A loop tyrosine, set beside an arginine and a histidine, marks this site on the VLRF1 domain of the Caenorhabditis elegans tRNA endonuclease vms-1. The site also takes in a helix and loops rich in glycine and basic residues.

Target: RPFDCAIFLWNGGHFAAAMFENDKMTVQKSFHRYVARAKQGGVQSQHDSGGKGAAKSAGAQLRRYNEQKMKEEIQSIMSSWKSRLQKTPLLFIRCAAYHRNIFFEADAGIETRDDRIRTIPFETKRPNIDEISDCWQRLQQV

Starting nanobody: EVQLVESGGRLVRTGGSLRLSCAASGFTFRIIQMGWFRQAPGKEREVVAAIRIDDGDAWHADFVKGRFTISRDNAKNTVYLQMNSLKPEDTAVYYCAAVAEDEDDPDFRIFLYWGQGTQVTVSS

A model of the two together, with the target as the first chain:
Amino acid sequence: RPFDCAIFLWNGGHFAAAMFENDKMTVQKSFHRYVARAKQGGVQSQHDSGGKGAAKSAGAQLRRYNEQKMKEEIQSIMSSWKSRLQKTPLLFIRCAAYHRNIFFEADAGIETRDDRIRTIPFETKRPNIDEISDCWQRLQQV
Amino acid sequence: EVQLVESGGRLVRTGGSLRLSCAASGFTFRIIQMGWFRQAPGKEREVVAAIRIDDGDAWHADFVKGRFTISRDNAKNTVYLQMNSLKPEDTAVYYCAAVAEDEDDPDFRIFLYWGQGTQVTVSS
Repeated sequence: RPFDCAIFLWNGGHFAAAMFENDKMTVQKSFHRYVARAKQGGVQSQHDSGGKGAAKSAGAQLRRYNEQKMKEEIQSIMSSWKSRLQKTPLLFIRCAAYHRNIFFEADAGIETRDDRIRTIPFETKRPNIDEISDCWQRLQQV
Repeated sequence: EVQLVESGGRLVRTGGSLRLSCAASGFTFRIIQMGWFRQAPGKEREVVAAIRIDDGDAWHADFVKGRFTISRDNAKNTVYLQMNSLKPEDTAVYYCAAVAEDEDDPDFRIFLYWGQGTQVTVSS
């Protein structure tokens, strides 16, 4: 029996997703945006002596932009896969708890109580397409 | 360490145009995003525009929309800020910033680097 599913991996700014239909990866996408808190570097890091936190505030502005773009990209992917996502029997989602609502807000017809949603019961590495393939194989063994 | 060198800041008249450049060097870590920020005297530094290095996805702040354009030349590790229809309120020190990642760090450590700044002055 084919193991048809969608797998979504989201860790920090790294995202990967794919769908498997009839034992074949039929669609896939991966990307990253850097949303994690950055350490200050370079010669400029201490030069704004009167502007305590100015560099922190500026970095936060960029991080907010990157976070918003990340959400938009994920929702765009889900919308473009809508017909496939409505047919798949299983949805595996690995992400931080505060990110889960992004999947339900997407125009893909997936609700919070969708009984097709499963957790991944093992550790996963940085999201990328190779990790998706590994997850798909390991999920069949459990 | 990453080093950023801005150039191109000068005095221009209202309505004029100016192009800023920022060259990045010293790549201990991979640069994934670059941007422009500005700081006027007595004000906090604010983001003007940013661009993702891999695909050129660009963002501009609302207060410069339609007037400023960020772009990149990945072969030269350089980003530009084309500034058109300049206004006196655009007067500021413009800083280049780079976001770099430590690709070998399992915790995905990220560093934010700043240039020294270039002065842009827009006269009435």

Every structure and binding outcome here is computed, not measured. Numbering is sequential along each chain, with no antibody scheme.

At the start, the binder's CDR3 lies against target Y34 and pairs its backbone with target K39 and G41. Binder Q33, F37, R45, V47 and W59 cover the helix. Each mutant is compared with the reference, the best design so far, and its mutations are kept only if it becomes the new reference.

R52E+E101W+F111D leaves predicted binding about the same. In CDR2, E52 turns a like-charge approach to target R33 into a salt bridge but gives up one with target E73. In CDR3, W101 rests on target H14, H32 and R126, while D111 leaves target K39. The pose shifts and the backbone bonds to K39 disappear, so gains and losses may cancel.

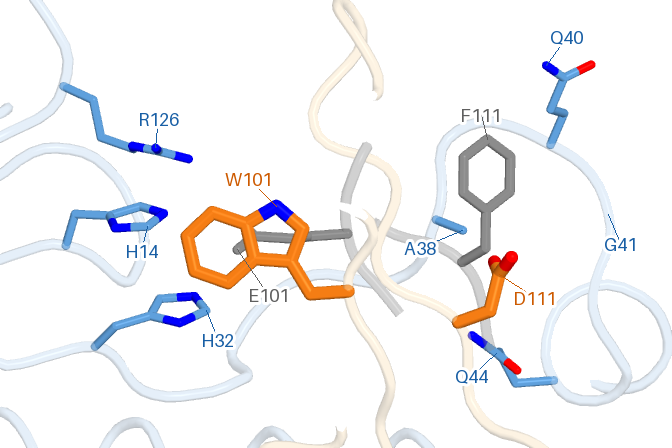
E101W and F111D near target H14, H32, G41 and R126, with old side chains gray, new ones orange and target residues blue. In every panel, a dashed line is a polar contact in that particular model; a bond that most other predictions lack is treated as absent in the text.

F108T makes no appreciable difference to the calculation. The CDR3 ring lies on target H14 and R126, whereas threonine only grazes target K39, suggesting that this packing is dispensable here.

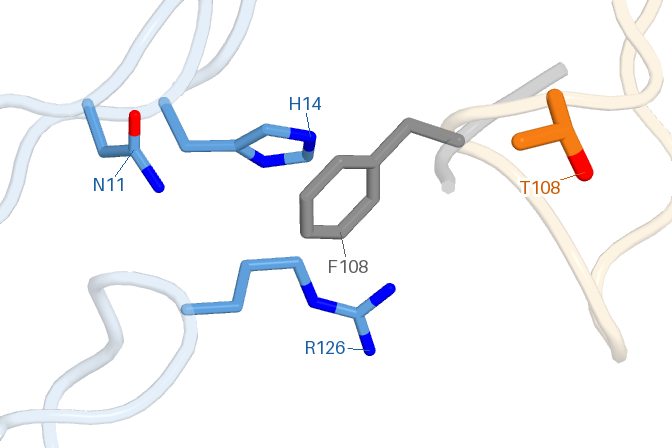
F108T with target N11, H14 and R126.

R30S+R52E+F111P is predicted to destabilize the complex. S30 in CDR1 makes no lasting contact, E52 again pairs with target R33, and P111 moves from target K39 to Q44, S45 and D48. In the shifted pose, binder I110 comes off target Y34 and A38, a plausible cost that cannot be assigned to one mutation.

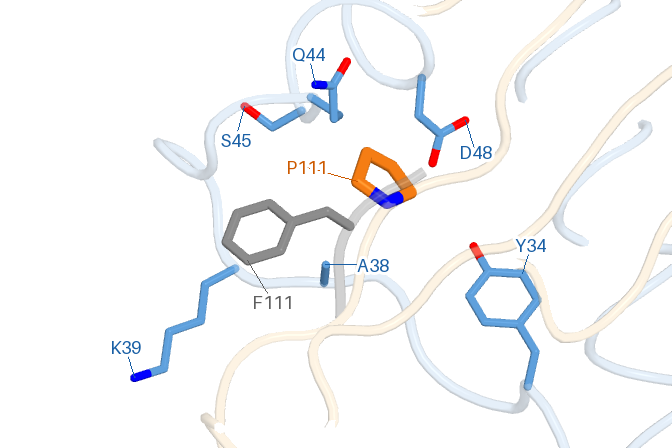
F111P with target Y34, K39, Q44, S45 and D48.

The R109W mutant is predicted to bind more weakly. Either side chain at this CDR3 position rests on target K39, but with tryptophan, binder I110 and L112 lose their backbone hydrogen bonds to the target's K39–G41 segment. The bulky ring probably disturbs the pairing of the loops.

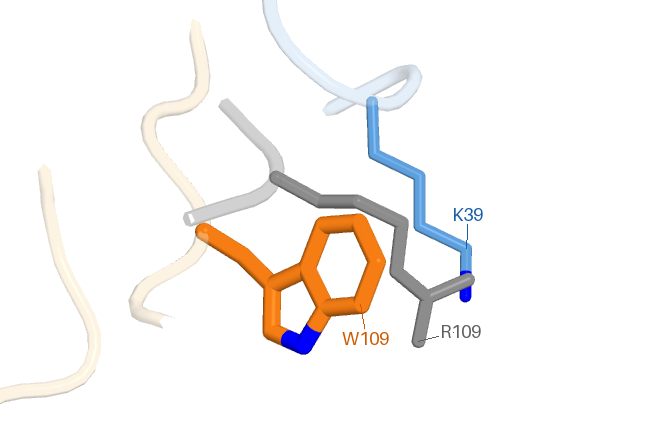
R109W beside target K39.

D105H is neither favored nor disfavored by the calculation. This CDR3 aspartate only brushes target R126 and histidine finds no steady partner, so little appears to be at stake.

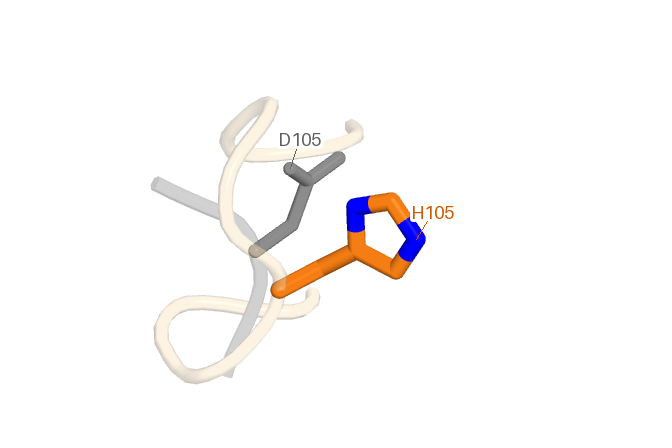
D105H, with no target residue close enough to draw.

R52M+E101D+I110F is predicted to stabilize the complex and becomes the reference. M52 lies against target R33 without arginine's like charge. Where E101 hardly reached the target, the shorter D101 hydrogen-bonds to its H32 and forms a salt bridge with its R126. F110 keeps the contact with target Y34 and the backbone bond to K39, and exchanges A38 for R33. Better charge matching and a broader packing surface may both help, but their shares are not separated.

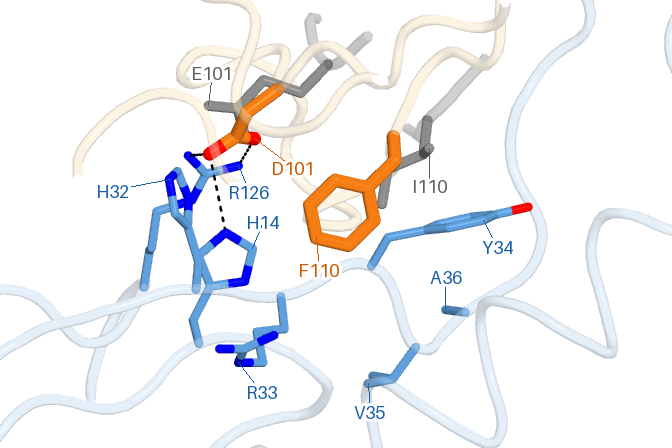
I110F and E101D with target H14, H32, R33, Y34 and R126.

With F108E, predicted stability is essentially unchanged. Ring packing on target N11, H14 and R126 gives way to a hydrogen bond with H14 and a salt bridge with R126. The acid suits this basic patch, but binder D105 loses a salt bridge to target K39, which may offset the gain.

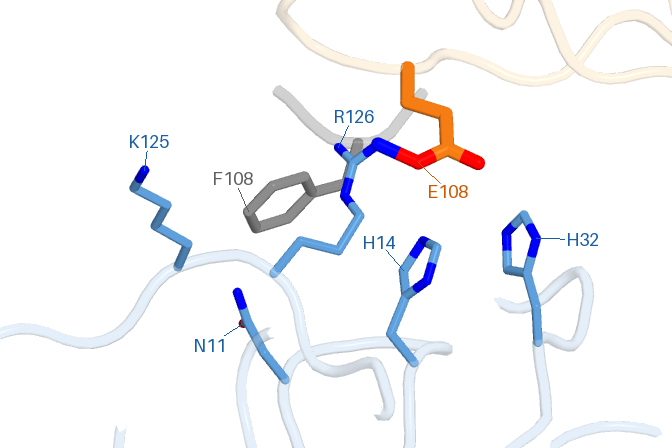
F108E with target N11, H14, K125 and R126.

The calculation favors R30E, which joins the reference. Arginine's hydrogen bond to target H32 dwindles to a faint contact, so the direct contacts do not explain the result. An acid may better suit the positively charged site, and there is new packing elsewhere, of binder I32 on target R33 and binder F110 on target G13.

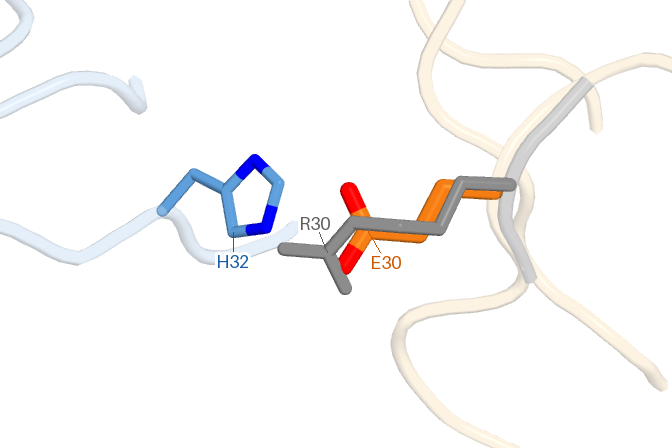
R30E beside target H32.

E30H+A50F+R109Y is predicted to bind far more weakly. H30 stays marginal at target H32, F50 in CDR2 adds packing on target L62 and Y65, and Y109 remains on target K39. Meanwhile binder Q33 and R45 lose helix contacts, and D101 loses its hydrogen bond to target H32. Crowding at the helix is one possible cause, and removal of the acid is another.

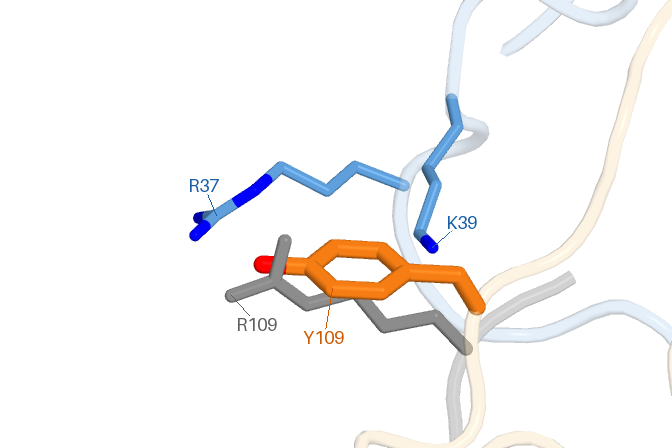
R109Y with target R37 and K39.

E30R+M52I+F110I is disfavored by the calculation. R30 has no steady partner, while I52 still meets target R33. I110 retains only target Y34, giving up G13, H14, R33 and the backbone bond to K39 as the pose shifts. Since the mutant also undoes the favorable R30E, the missing ring cannot take all the blame.

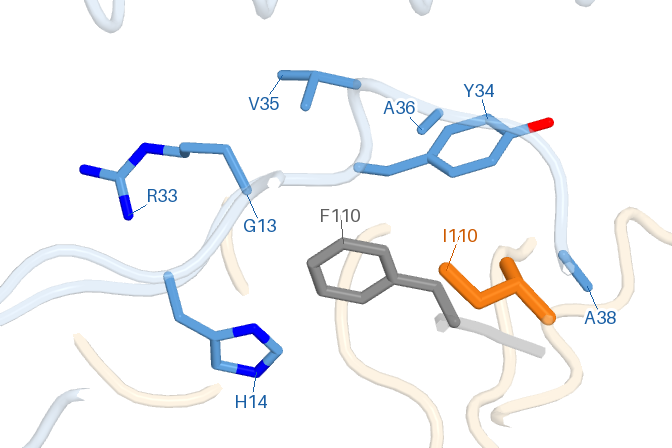
F110I with target G13, H14, R33 and Y34.

Weaker binding is predicted for D101E+F108G+F110I. E101 keeps its links to target H14 and R126 but not H32, and G108 has no side chain to lay on target N11 and R126. I110 holds target Y34 and the backbone bond but no longer reaches G13, H14 or R33. Thinner packing across this patch is the likely cost.

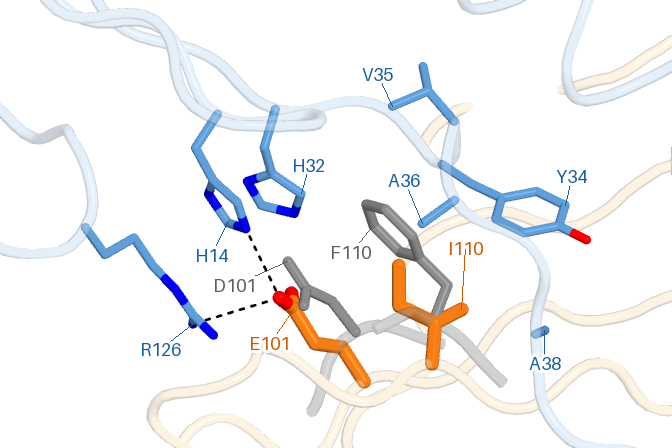
F110I and D101E with target H14, H32, Y34 and R126.

I32V+F108Y+F110I is predicted to destabilize the complex severely. The smaller V32 in CDR1 keeps target H32 but loses R33. Y108 and I110 both meet target R37, and the backbone bond of I110 moves from target K39 to D48. The pose shifts, and together the mutations appear to pull CDR3 out of register.

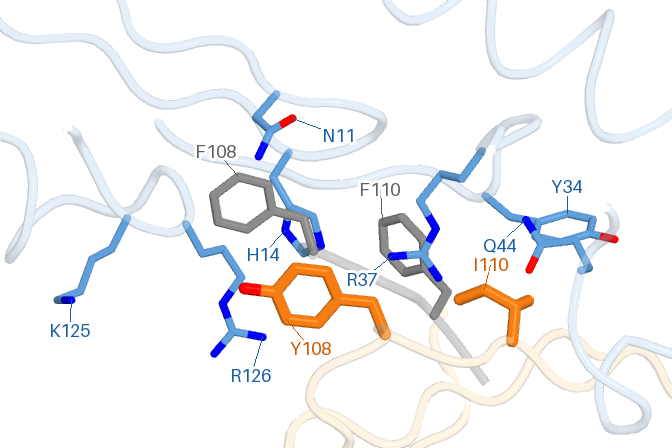
F110I and F108Y with target H14, Y34, R37 and R126.

F110E weakens predicted binding. Glutamate keeps target Y34 and the backbone bond to K39, and adds a hydrogen bond to target H32, but loses G13, H14 and R33. This single mutation suggests that the broad ring is worth more here than another acid, even on a basic surface.

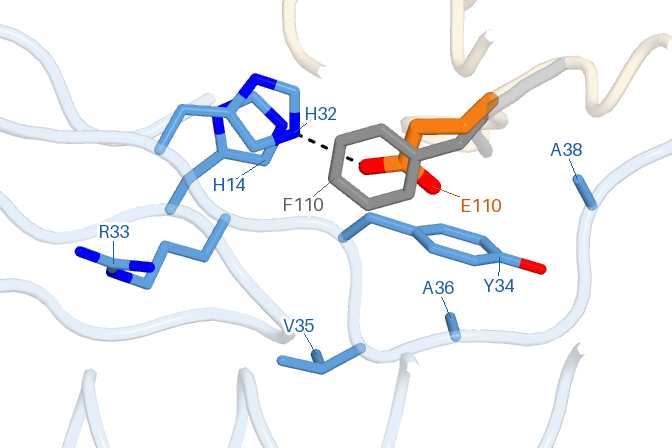
F110E with target H14, H32, R33 and Y34.

W59A comes out level with the reference in the calculation. Alanine at this CDR2 position still touches target Y65, so the bulk of tryptophan seems unnecessary.

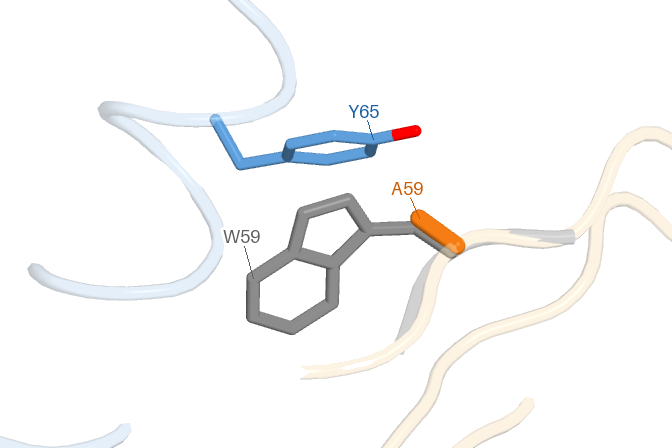
W59A beside target Y65.

Y113T has little effect on predicted stability. The CDR3 tyrosine lies over target G41 and G42, whereas threonine hydrogen-bonds to the backbone of target Q44 and touches H47. Binder V2 gains contacts while D101 and D102 lose hydrogen bonds, apparently an even trade.

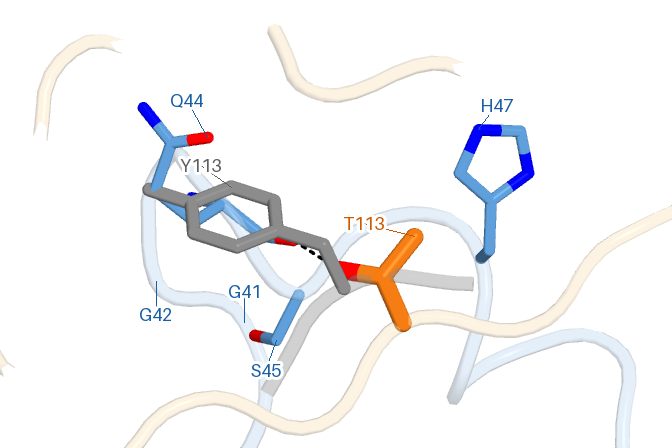
Y113T with target G41, G42, Q44 and H47.

The calculation disfavors I32Q. Glutamine adds a hydrogen bond to the backbone of target H32 but stops packing against R33. The salt bridges from binder D57 to target R33 and from binder D101 to target R126 also go, so isoleucine may help seat the surrounding loops.

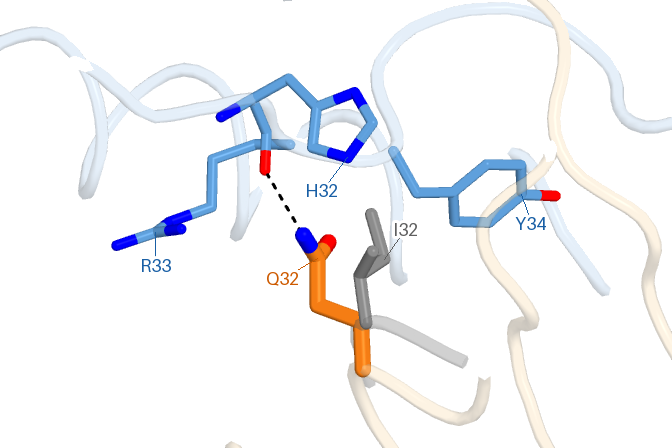
I32Q with target H32, R33 and Y34.

M52E+R109D+F110Y is predicted to bind much more weakly. E52 forms a salt bridge with target R33, and D109 leaves target K39 for one with R126. Y110 stays on target Y34 but replaces packing on H14 and R33 with hydrogen bonds. The pose shifts, and binder D101 and D102 lose hydrogen bonds. The new polar groups may compete with existing partners or cost too much to bury.

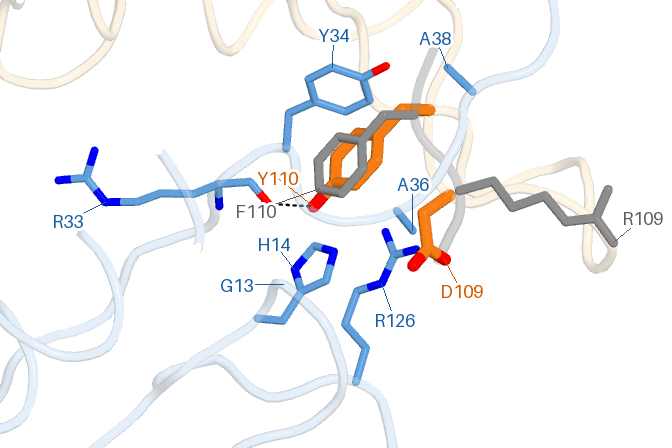
F110Y and R109D with target H14, R33, Y34 and R126.

The F111L mutant is predicted to bind more tightly and becomes the reference. Leucine keeps the contact with target K39 and adds G41, while binder D102 gains a salt bridge to K39. A smaller, still hydrophobic side chain probably fits this loop more closely.

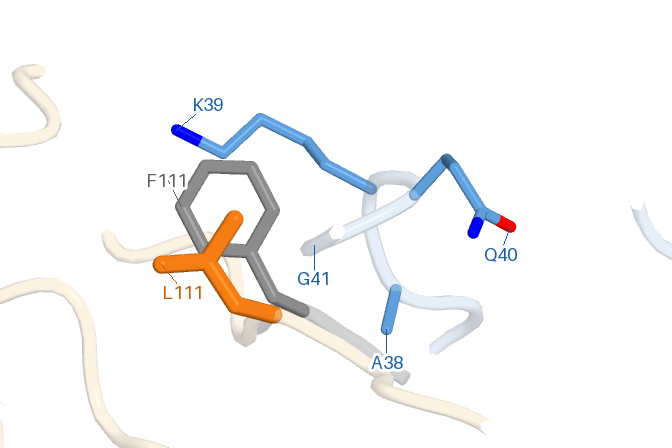
F111L with target A38, K39, Q40 and G41.

The best design overall carries R30E+R52M+E101D+I110F+F111L. The calculation strongly favors it over the start, though confidence in its modelled interface is moderate.

Final nanobody: EVQLVESGGRLVRTGGSLRLSCAASGFTFEIIQMGWFRQAPGKEREVVAAIMIDDGDAWHADFVKGRFTISRDNAKNTVYLQMNSLKPEDTAVYYCAAVADDEDDPDFRFLLYWGQGTQVTVSS

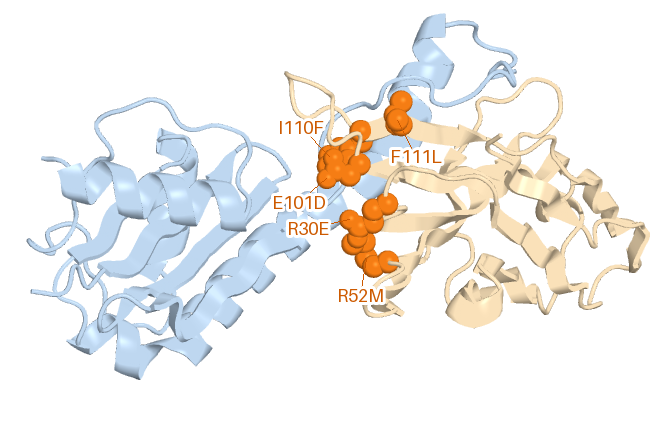
The final complex, with the target pale blue, the binder pale orange and side chains that differ from the start as orange spheres.

The predictions favor a binder that covers target H14, H32, R33 and Y34 with nonpolar side chains, chiefly phenylalanine at 110 and isoleucine at 32. Methionine at 52 fits this pattern, though it is never tested alone. They also favor backbone pairing of binder 110 and 112 with target K39 and G41, with leucine at 111 between them. Selected acids suit the basic surroundings: glutamate at 30 helps by itself, and aspartate at 101, introduced with other mutations, links target H14, H32 and R126. Binder Q33 and the framework cover the helix, while positions 59, 105, 108 and 113 tolerate the single substitutions tried.

The changes to avoid are glutamine at 32, glutamate at 110 and tryptophan at 109. Every combination that replaces F110 or R109 is also disfavored. New salt bridges and hydrogen bonds bring no predicted gain in the mutants that shift the pose.